# Shaping a nanobody against excinuclease ABC subunit C

The starting design is a 121-residue nanobody that meets its target with all three CDR loops and part of its framework. The target is excinuclease ABC subunit C from Algoriphagus, possibly just one domain of it. All structures and binding outcomes here are computed, not measured.

Target sequence: MPCYFYILYSTKLDKFYVGHTCEDLGERVRKHLTNHQGFTSKAKDWELVYFEEYNDKKEAFSRERQVKSWKSKKRIKELIESKS

Starting nanobody: QVQLVESGGGLVQAGGSLRLSCAASGFTGRIFNLRWYRQAPGKEREWVAAIIPVLNGTYYADSVKGRFTISRDNAKNTVYLQMNSLKPEDTAVYYCNVFAMGRSGKITHYWGQGTQVTVSA

Numbering is sequential along each chain, without an antibody numbering scheme. Target residues are always marked as such; the rest belong to the nanobody.

In CDR1, F32 rests on target V49 and I80, while R30 hydrogen-bonds to the backbone of target I80 and K83. In CDR2, I52, V54 and L55 cover a hydrophobic patch formed by target L25, V29, L48 and F51. CDR3 sets F99, M101 and I107 against a stretch that includes target Y9, F16, V49 and I80. N33, R35 and H109 converge on target E47, and framework W47 and D62 meet the helix carrying target R30 and L33.

Each mutant is built on the baseline, the best design so far, and compared with it.

## G105V

Q: What consequence is G105V predicted to have for binding?

A: Binding weakens. G105, in CDR3, makes a backbone hydrogen bond to target K77, but the valine mutant has no reliable pose. A branched side chain may restrict the backbone shape this loop needs. The baseline stays.

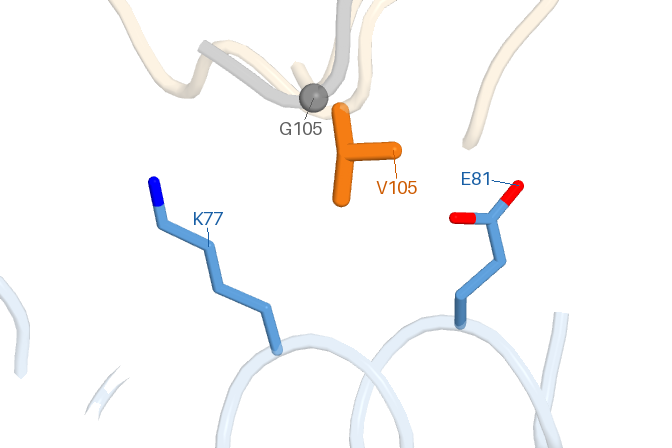
G105V near target K77 and E81, with the old side chain gray, the new one orange and target residues blue. These views use one predicted model apiece and draw its polar contacts as dashes; only those that persist from model to model count as bonds in the text.

## Y59L + G105S

Q: In your opinion, does Y59L + G105S push predicted affinity up or down?

A: Up. In CDR2, Y59 only grazes target G26 and R30, whereas leucine settles against target V29 and R30. Serine at 105 trades the backbone bond to target K77 for a hydrogen bond to target E81. Either change could help, and both enter the new baseline.

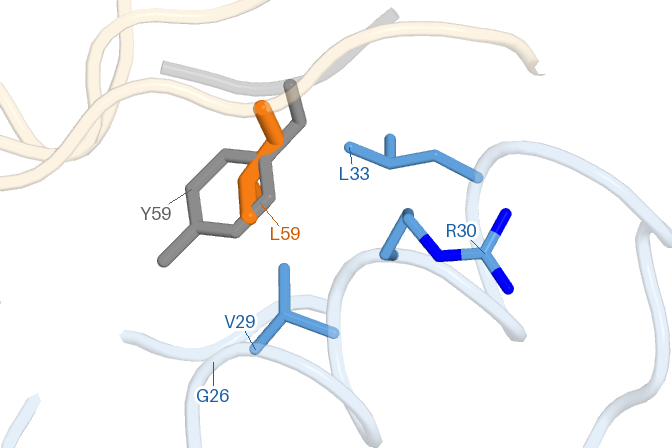
Y59L beside target G26, V29, R30 and L33.

## N33V + F99V

Q: Would N33V + F99V be a predicted step backward?

A: Yes, a large one, and no dependable pose remains. In the baseline, N33 just brushes target E47, and F99 lies against target T11 and E47. Valine offers neither asparagine's polarity nor phenylalanine's broad face, though the two effects cannot be separated. Both mutations are dropped.

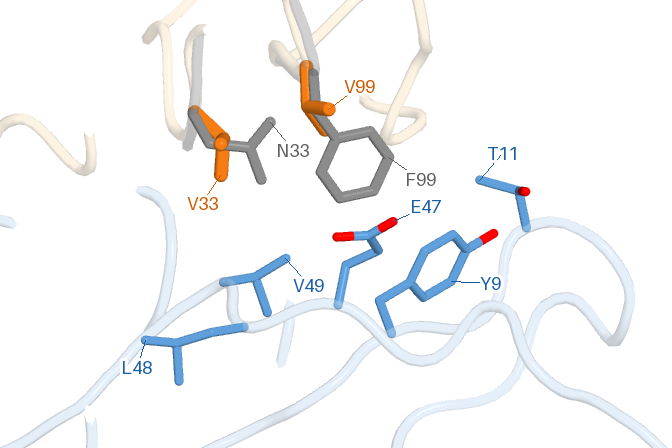
N33V + F99V laid onto the baseline pose, near target T11, E47 and V49.

## L55I + F99L + S105N

Q: For modelled binding, is L55I + F99L + S105N an upgrade or a downgrade?

A: A downgrade. L55 reaches target L25, L48 and F51, but isoleucine keeps only the first. Leucine at 99 holds target E47 and loses target T11, while N105 swaps the bond to target E81 for a backbone bond to target K77. V54 and H109 pick up target L48 and T11 respectively, apparently too little compensation. The baseline stays.

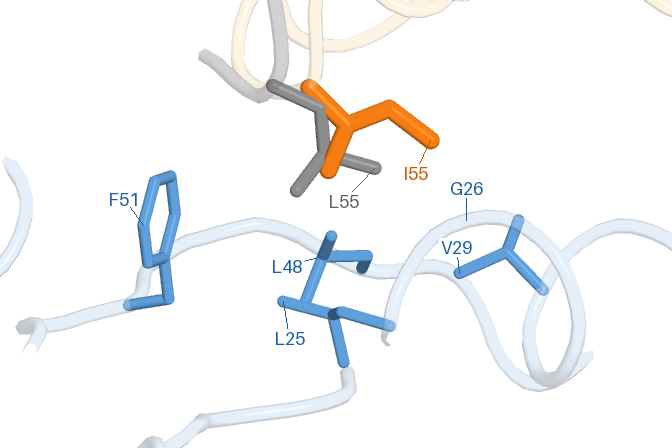
L55I beside target L25, L48 and F51.

## R30S + F32Y

Q: Would R30S + F32Y be expected to outcompete the baseline?

A: Plausibly not; they look evenly matched. Serine gives up the bond from R30 to the backbone of target I80 and bonds to target E81. Tyrosine preserves the ring packing on target V49 and I80 and also bonds to target E81, which S105 releases. The polar contacts seem merely redistributed, and the baseline stays.

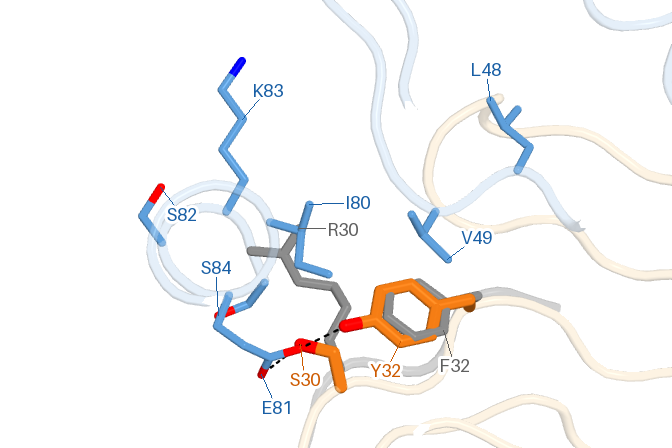
R30S + F32Y near target V49, I80 and E81.

## F32V + V54L + L59F

Q: True or false: F32V + V54L + L59F costs some predicted binding.

A: True. The shorter V32 keeps target V49 but loses target I80. L54 adds target Y50 to its contact with target F51, and F59 exchanges target V29 for target G26 while staying on target R30. Losing the ring at 32 is one possible cause among three. None of these mutations is kept.

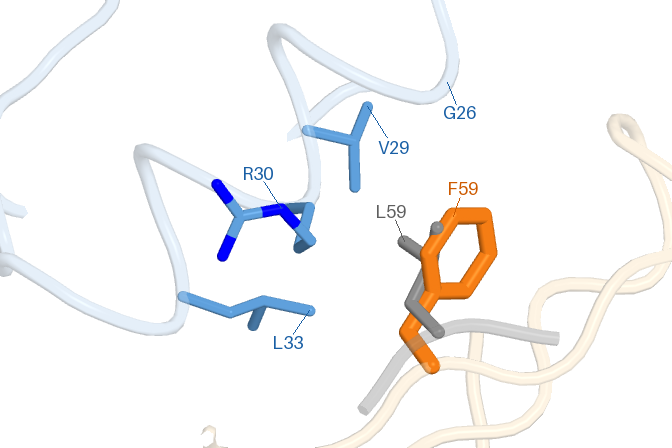
L59F beside target G26, V29 and R30.

## R30P + N33K + A50I

Q: What does R30P + N33K + A50I do to computed binding?

A: It weakens it. Proline replaces the bond to the backbone of target I80 with packing on target S84, and K33 turns a faint contact with target E47 into a salt bridge. In CDR2, A50 skims target L33, yet isoleucine finds no steady partner. W47 also loses target L33 and T34, which may help outweigh the new charge pair. The baseline stays.

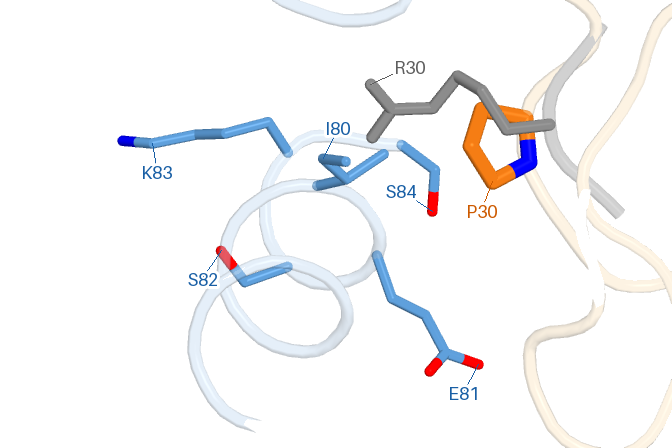
R30P near target I80, K83 and S84.

## V54G

Q: Which way do you think V54G moves predicted affinity?

A: Up, by a wide margin. Valine leans on target F51, which glycine hardly reaches. L59 gains target G26 and F99 gains target V49, while W47 loses target T34 and L55 loses target L48. These contacts do not explain so large a gain; perhaps glycine lets CDR2 adopt a more comfortable turn. V54G joins the baseline.

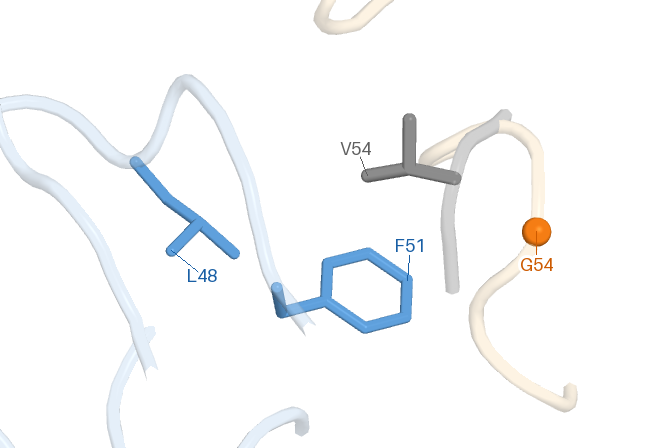
V54G beside target L48 and F51.

## N56R + L59Y

Q: Is N56R + L59Y a step backward in the model?

A: Yes, predicted binding worsens. Neither asparagine nor arginine at CDR2 position 56 holds a steady target contact. Tyrosine at 59 keeps target G26 and trades target V29 for target R30, and W47 regains target T34. The contacts offer no clear reason for the loss. The baseline stays.

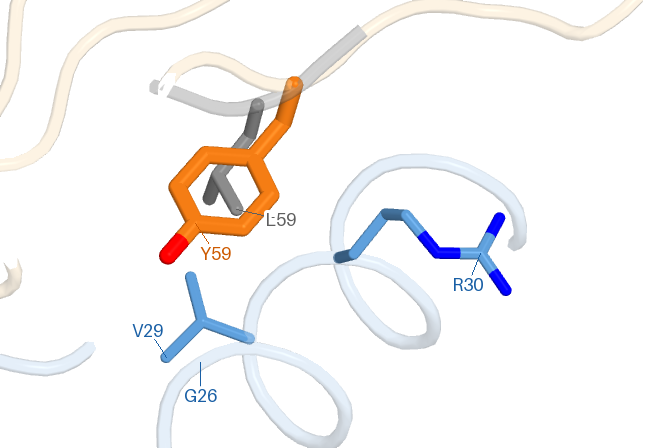
L59Y beside target G26, V29 and R30.

## R30I + N33D + L59Y

Q: Is R30I + N33D + L59Y a predicted upgrade or downgrade?

A: An upgrade. Isoleucine rests on target S84, abandoning arginine's contacts with target Y50, I80 and K83. D33 has no steady partner where N33 brushed target E47 and L48. Y59 again moves from target V29 to target R30. Since that shift also occurs in the previous mutant, its companions seem to matter, although the contacts do not show how. All three mutations enter the baseline.

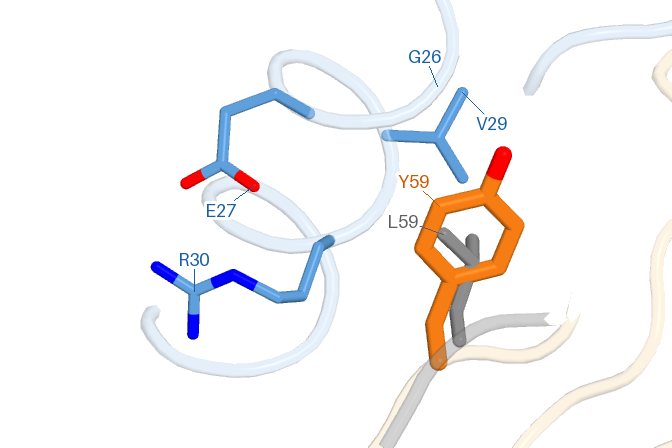
L59Y near target G26, E27, V29 and R30.

## F32V + F99H + M101Q

Q: Is F32V + F99H + M101Q expected to beat the baseline for the target?

A: No, it plausibly loses badly, and its pose is uncertain. In the baseline, F32 and F99 share target V49, while M101 lies along target K77, I80 and E81. Shrinking one side chain and making two more polar probably undermines this hydrophobic cluster. The baseline stays.

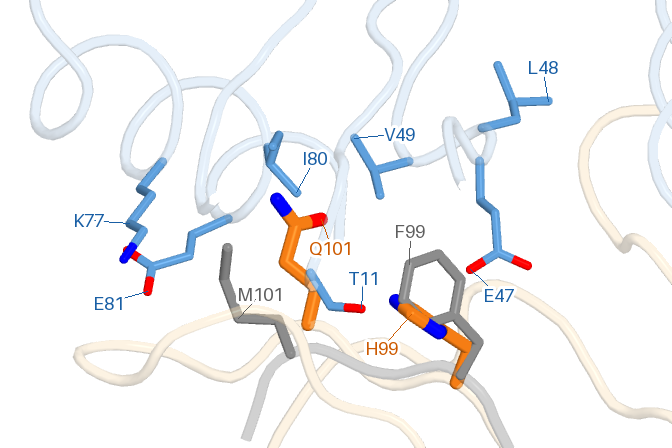
F99H + M101Q laid onto the baseline pose, near target E47, V49, K77 and I80.

## F32I + F99L + H109Y

Q: True or false: F32I + F99L + H109Y sacrifices modelled binding.

A: True, a great deal of it. The nanobody docks differently, with I32 on target L48 and V49 instead of target V49 and I80. L99 leaves target E47 and V49 for target F51, where Y109 also lands, forfeiting histidine's hydrogen bond to target E47. Hydrophobic character alone seems insufficient to hold the original orientation. The baseline stays.

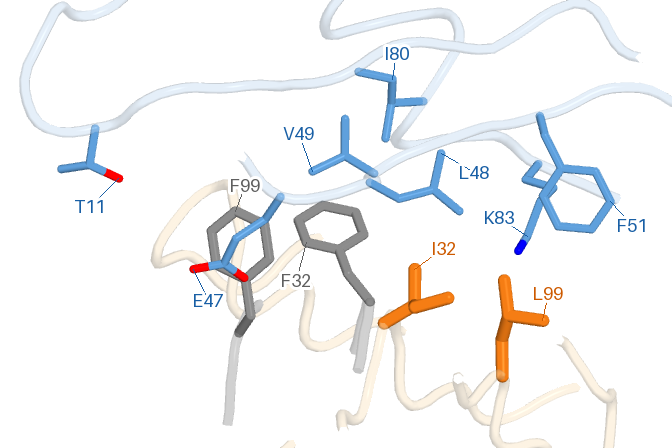
F32I + F99L near target E47, L48, V49 and F51.

## I30R + I107V

Q: How does predicted binding respond to I30R + I107V?

A: It weakens. Arginine leaves target S84 and recovers hydrogen bonds to the backbone of target I80 and K83. Valine, one carbon shorter than isoleucine, keeps target Y9 but misses target F16. That lost packing may matter, though the arginine could also contribute. Neither mutation is kept.

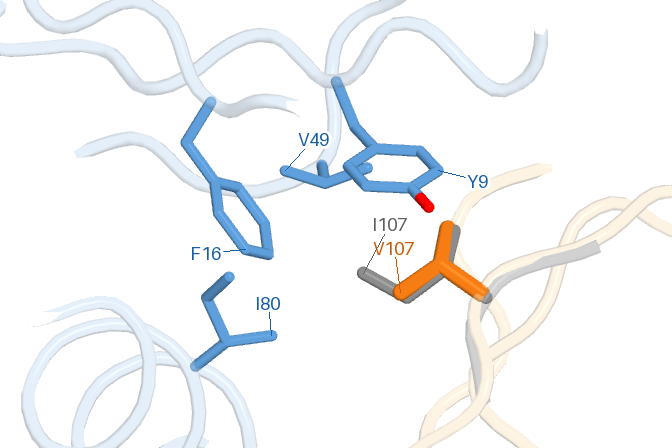
I107V beside target Y9 and F16.

## I107R

Q: Would you say I107R raises or lowers predicted affinity?

A: It lowers it sharply, leaving no trustworthy pose. I107 sits against the rings of target Y9 and F16. A long, charged side chain probably suits that spot poorly, especially with target K12 and K15 nearby. The baseline stays.

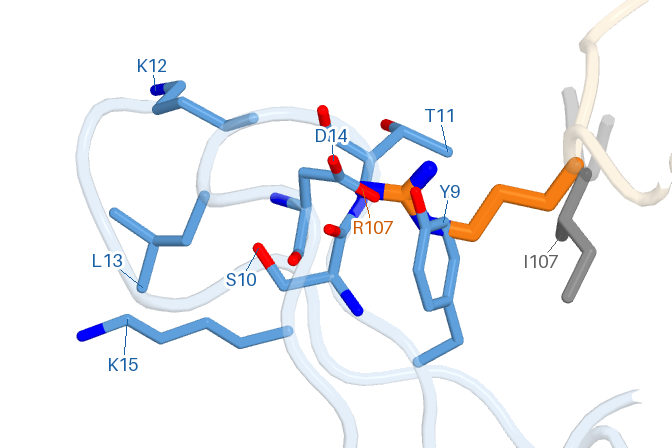
I107R laid onto the baseline pose, near target Y9, K12 and K15.

## M101Q + I107Y

Q: Does M101Q + I107Y set the design back, according to the prediction?

A: Yes, severely, and the model cannot place it with confidence. Glutamine puts a polar amide where methionine covers target I80 and its neighbours. Tyrosine brings a bulky ring where isoleucine fits against target Y9 and F16. Either could be responsible, and the baseline stays.

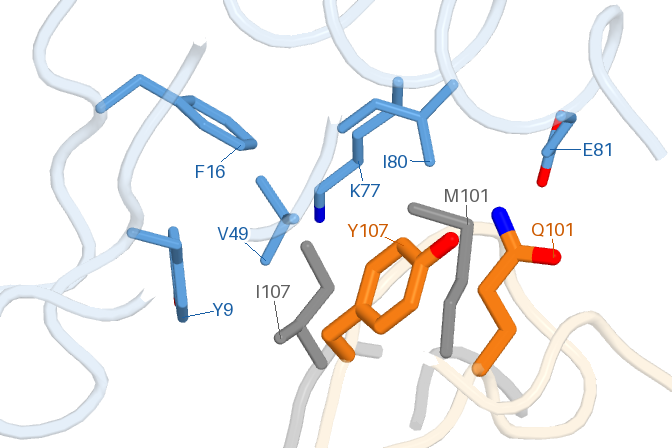
M101Q + I107Y laid onto the baseline pose, near target Y9, F16 and I80.

## S105G

Q: For computed binding, is S105G an upgrade or a downgrade?

A: Neither; it is a sideways move. Here serine makes both a backbone bond to target K77 and a hydrogen bond to target E81, and glycine keeps only the first. The second therefore appears dispensable in this design. The baseline retains S105.

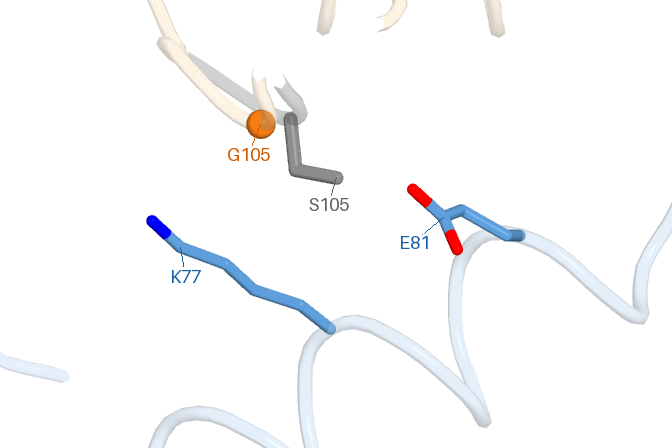
S105G beside target K77 and E81.

## A50W

Q: Would A50W outcompete the baseline in the model?

A: No, it is predicted to fall far behind. Alanine hardly meets target L33, whereas tryptophan presses against target V29, R30 and L33. Despite this and other added contacts, I52 loses target V29 and M101 loses target K77. The large ring may wedge the partners out of their best fit. A50 stays.

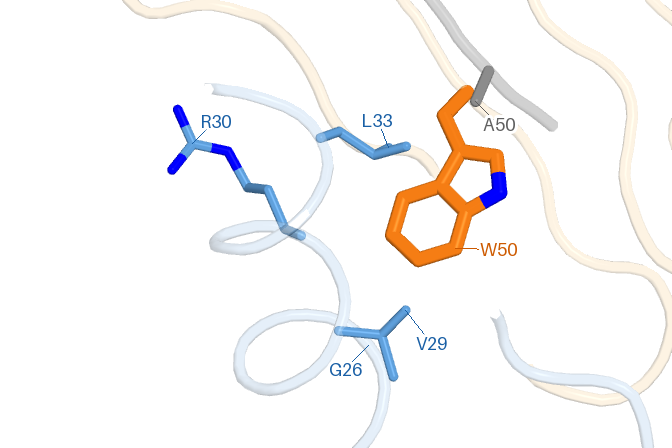
A50W beside target V29, R30 and L33.

## L55F + M101L + I107V

Q: True or false: L55F + M101L + I107V reduces predicted binding.

A: True, and heavily, with no convincing pose. All three mutations stay hydrophobic but reshape an existing contact: L55 on target L25 and F51, M101 across target K77, I80 and E81, and I107 on target Y9 and F16. Shape probably matters at one or more of these sites. The baseline stays.

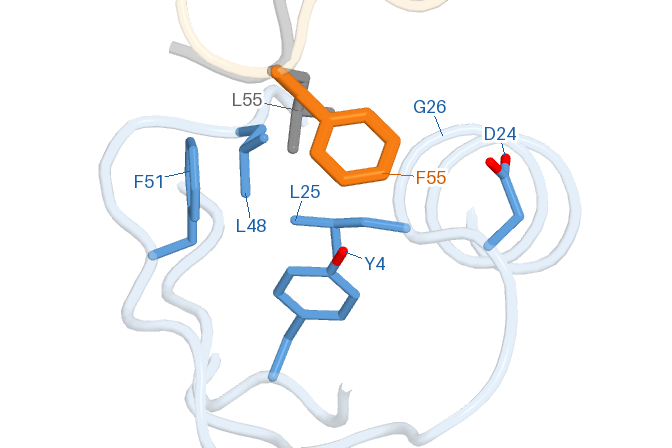
L55F laid among target L25, L48 and F51.

## F32W

Q: What consequence does F32W have for modelled binding?

A: Binding becomes far weaker, and no reliable pose emerges. F32 bridges target V49 and I80, as tyrosine also does. Tryptophan's double ring is probably too large for that space. F32 stays.

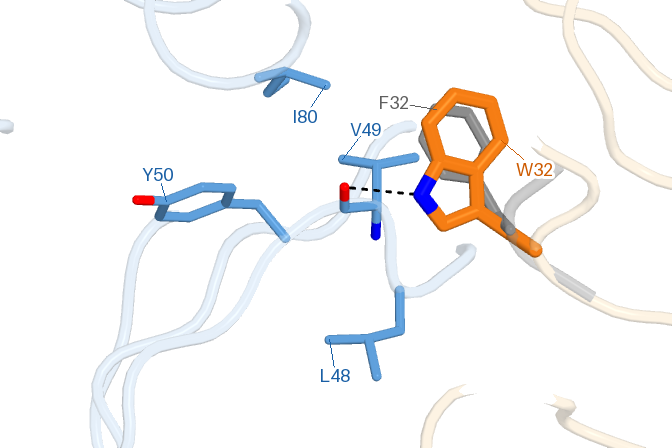
F32W near target L48, V49 and I80.

## What the predictions favor

The best design carries R30I + N33D + V54G + G105S, with position 59 back at its original tyrosine. It has a confidently modelled interface and is predicted to bind far better than the start.

Final nanobody: QVQLVESGGGLVQAGGSLRLSCAASGFTGIIFDLRWYRQAPGKEREWVAAIIPGLNGTYYADSVKGRFTISRDNAKNTVYLQMNSLKPEDTAVYYCNVFAMGRSSKITHYWGQGTQVTVSA

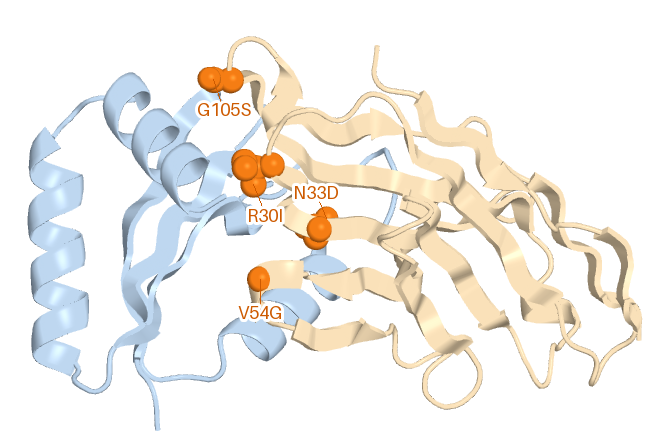
The whole final complex, with the target pale blue, the nanobody pale orange and side chains that differ from the start as orange spheres.

The predictions favor well-fitted hydrophobic side chains across the interface. Position 32 suits a single aromatic ring over target V49 and I80, and position 107 suits isoleucine against target Y9 and F16. L55, F99 and M101 also look worth preserving, although they change only in combination with other mutations.

Around these, R35 and H109 pair with target E47, and D62 pairs with target R30. W47, I52 and Y59 line the target helix that spans G26 to T34. The favored I30 and D33 arrive together, so neither earns separate credit.

Elsewhere the predictions favor small residues: alanine at 50, glycine or serine at 105, and above all glycine at 54. They argue against tryptophan at 32 or 50, valine at 105 and arginine at 107. On this target, an added contact is no guarantee of better predicted binding, and the clearest gain comes from removing a side chain.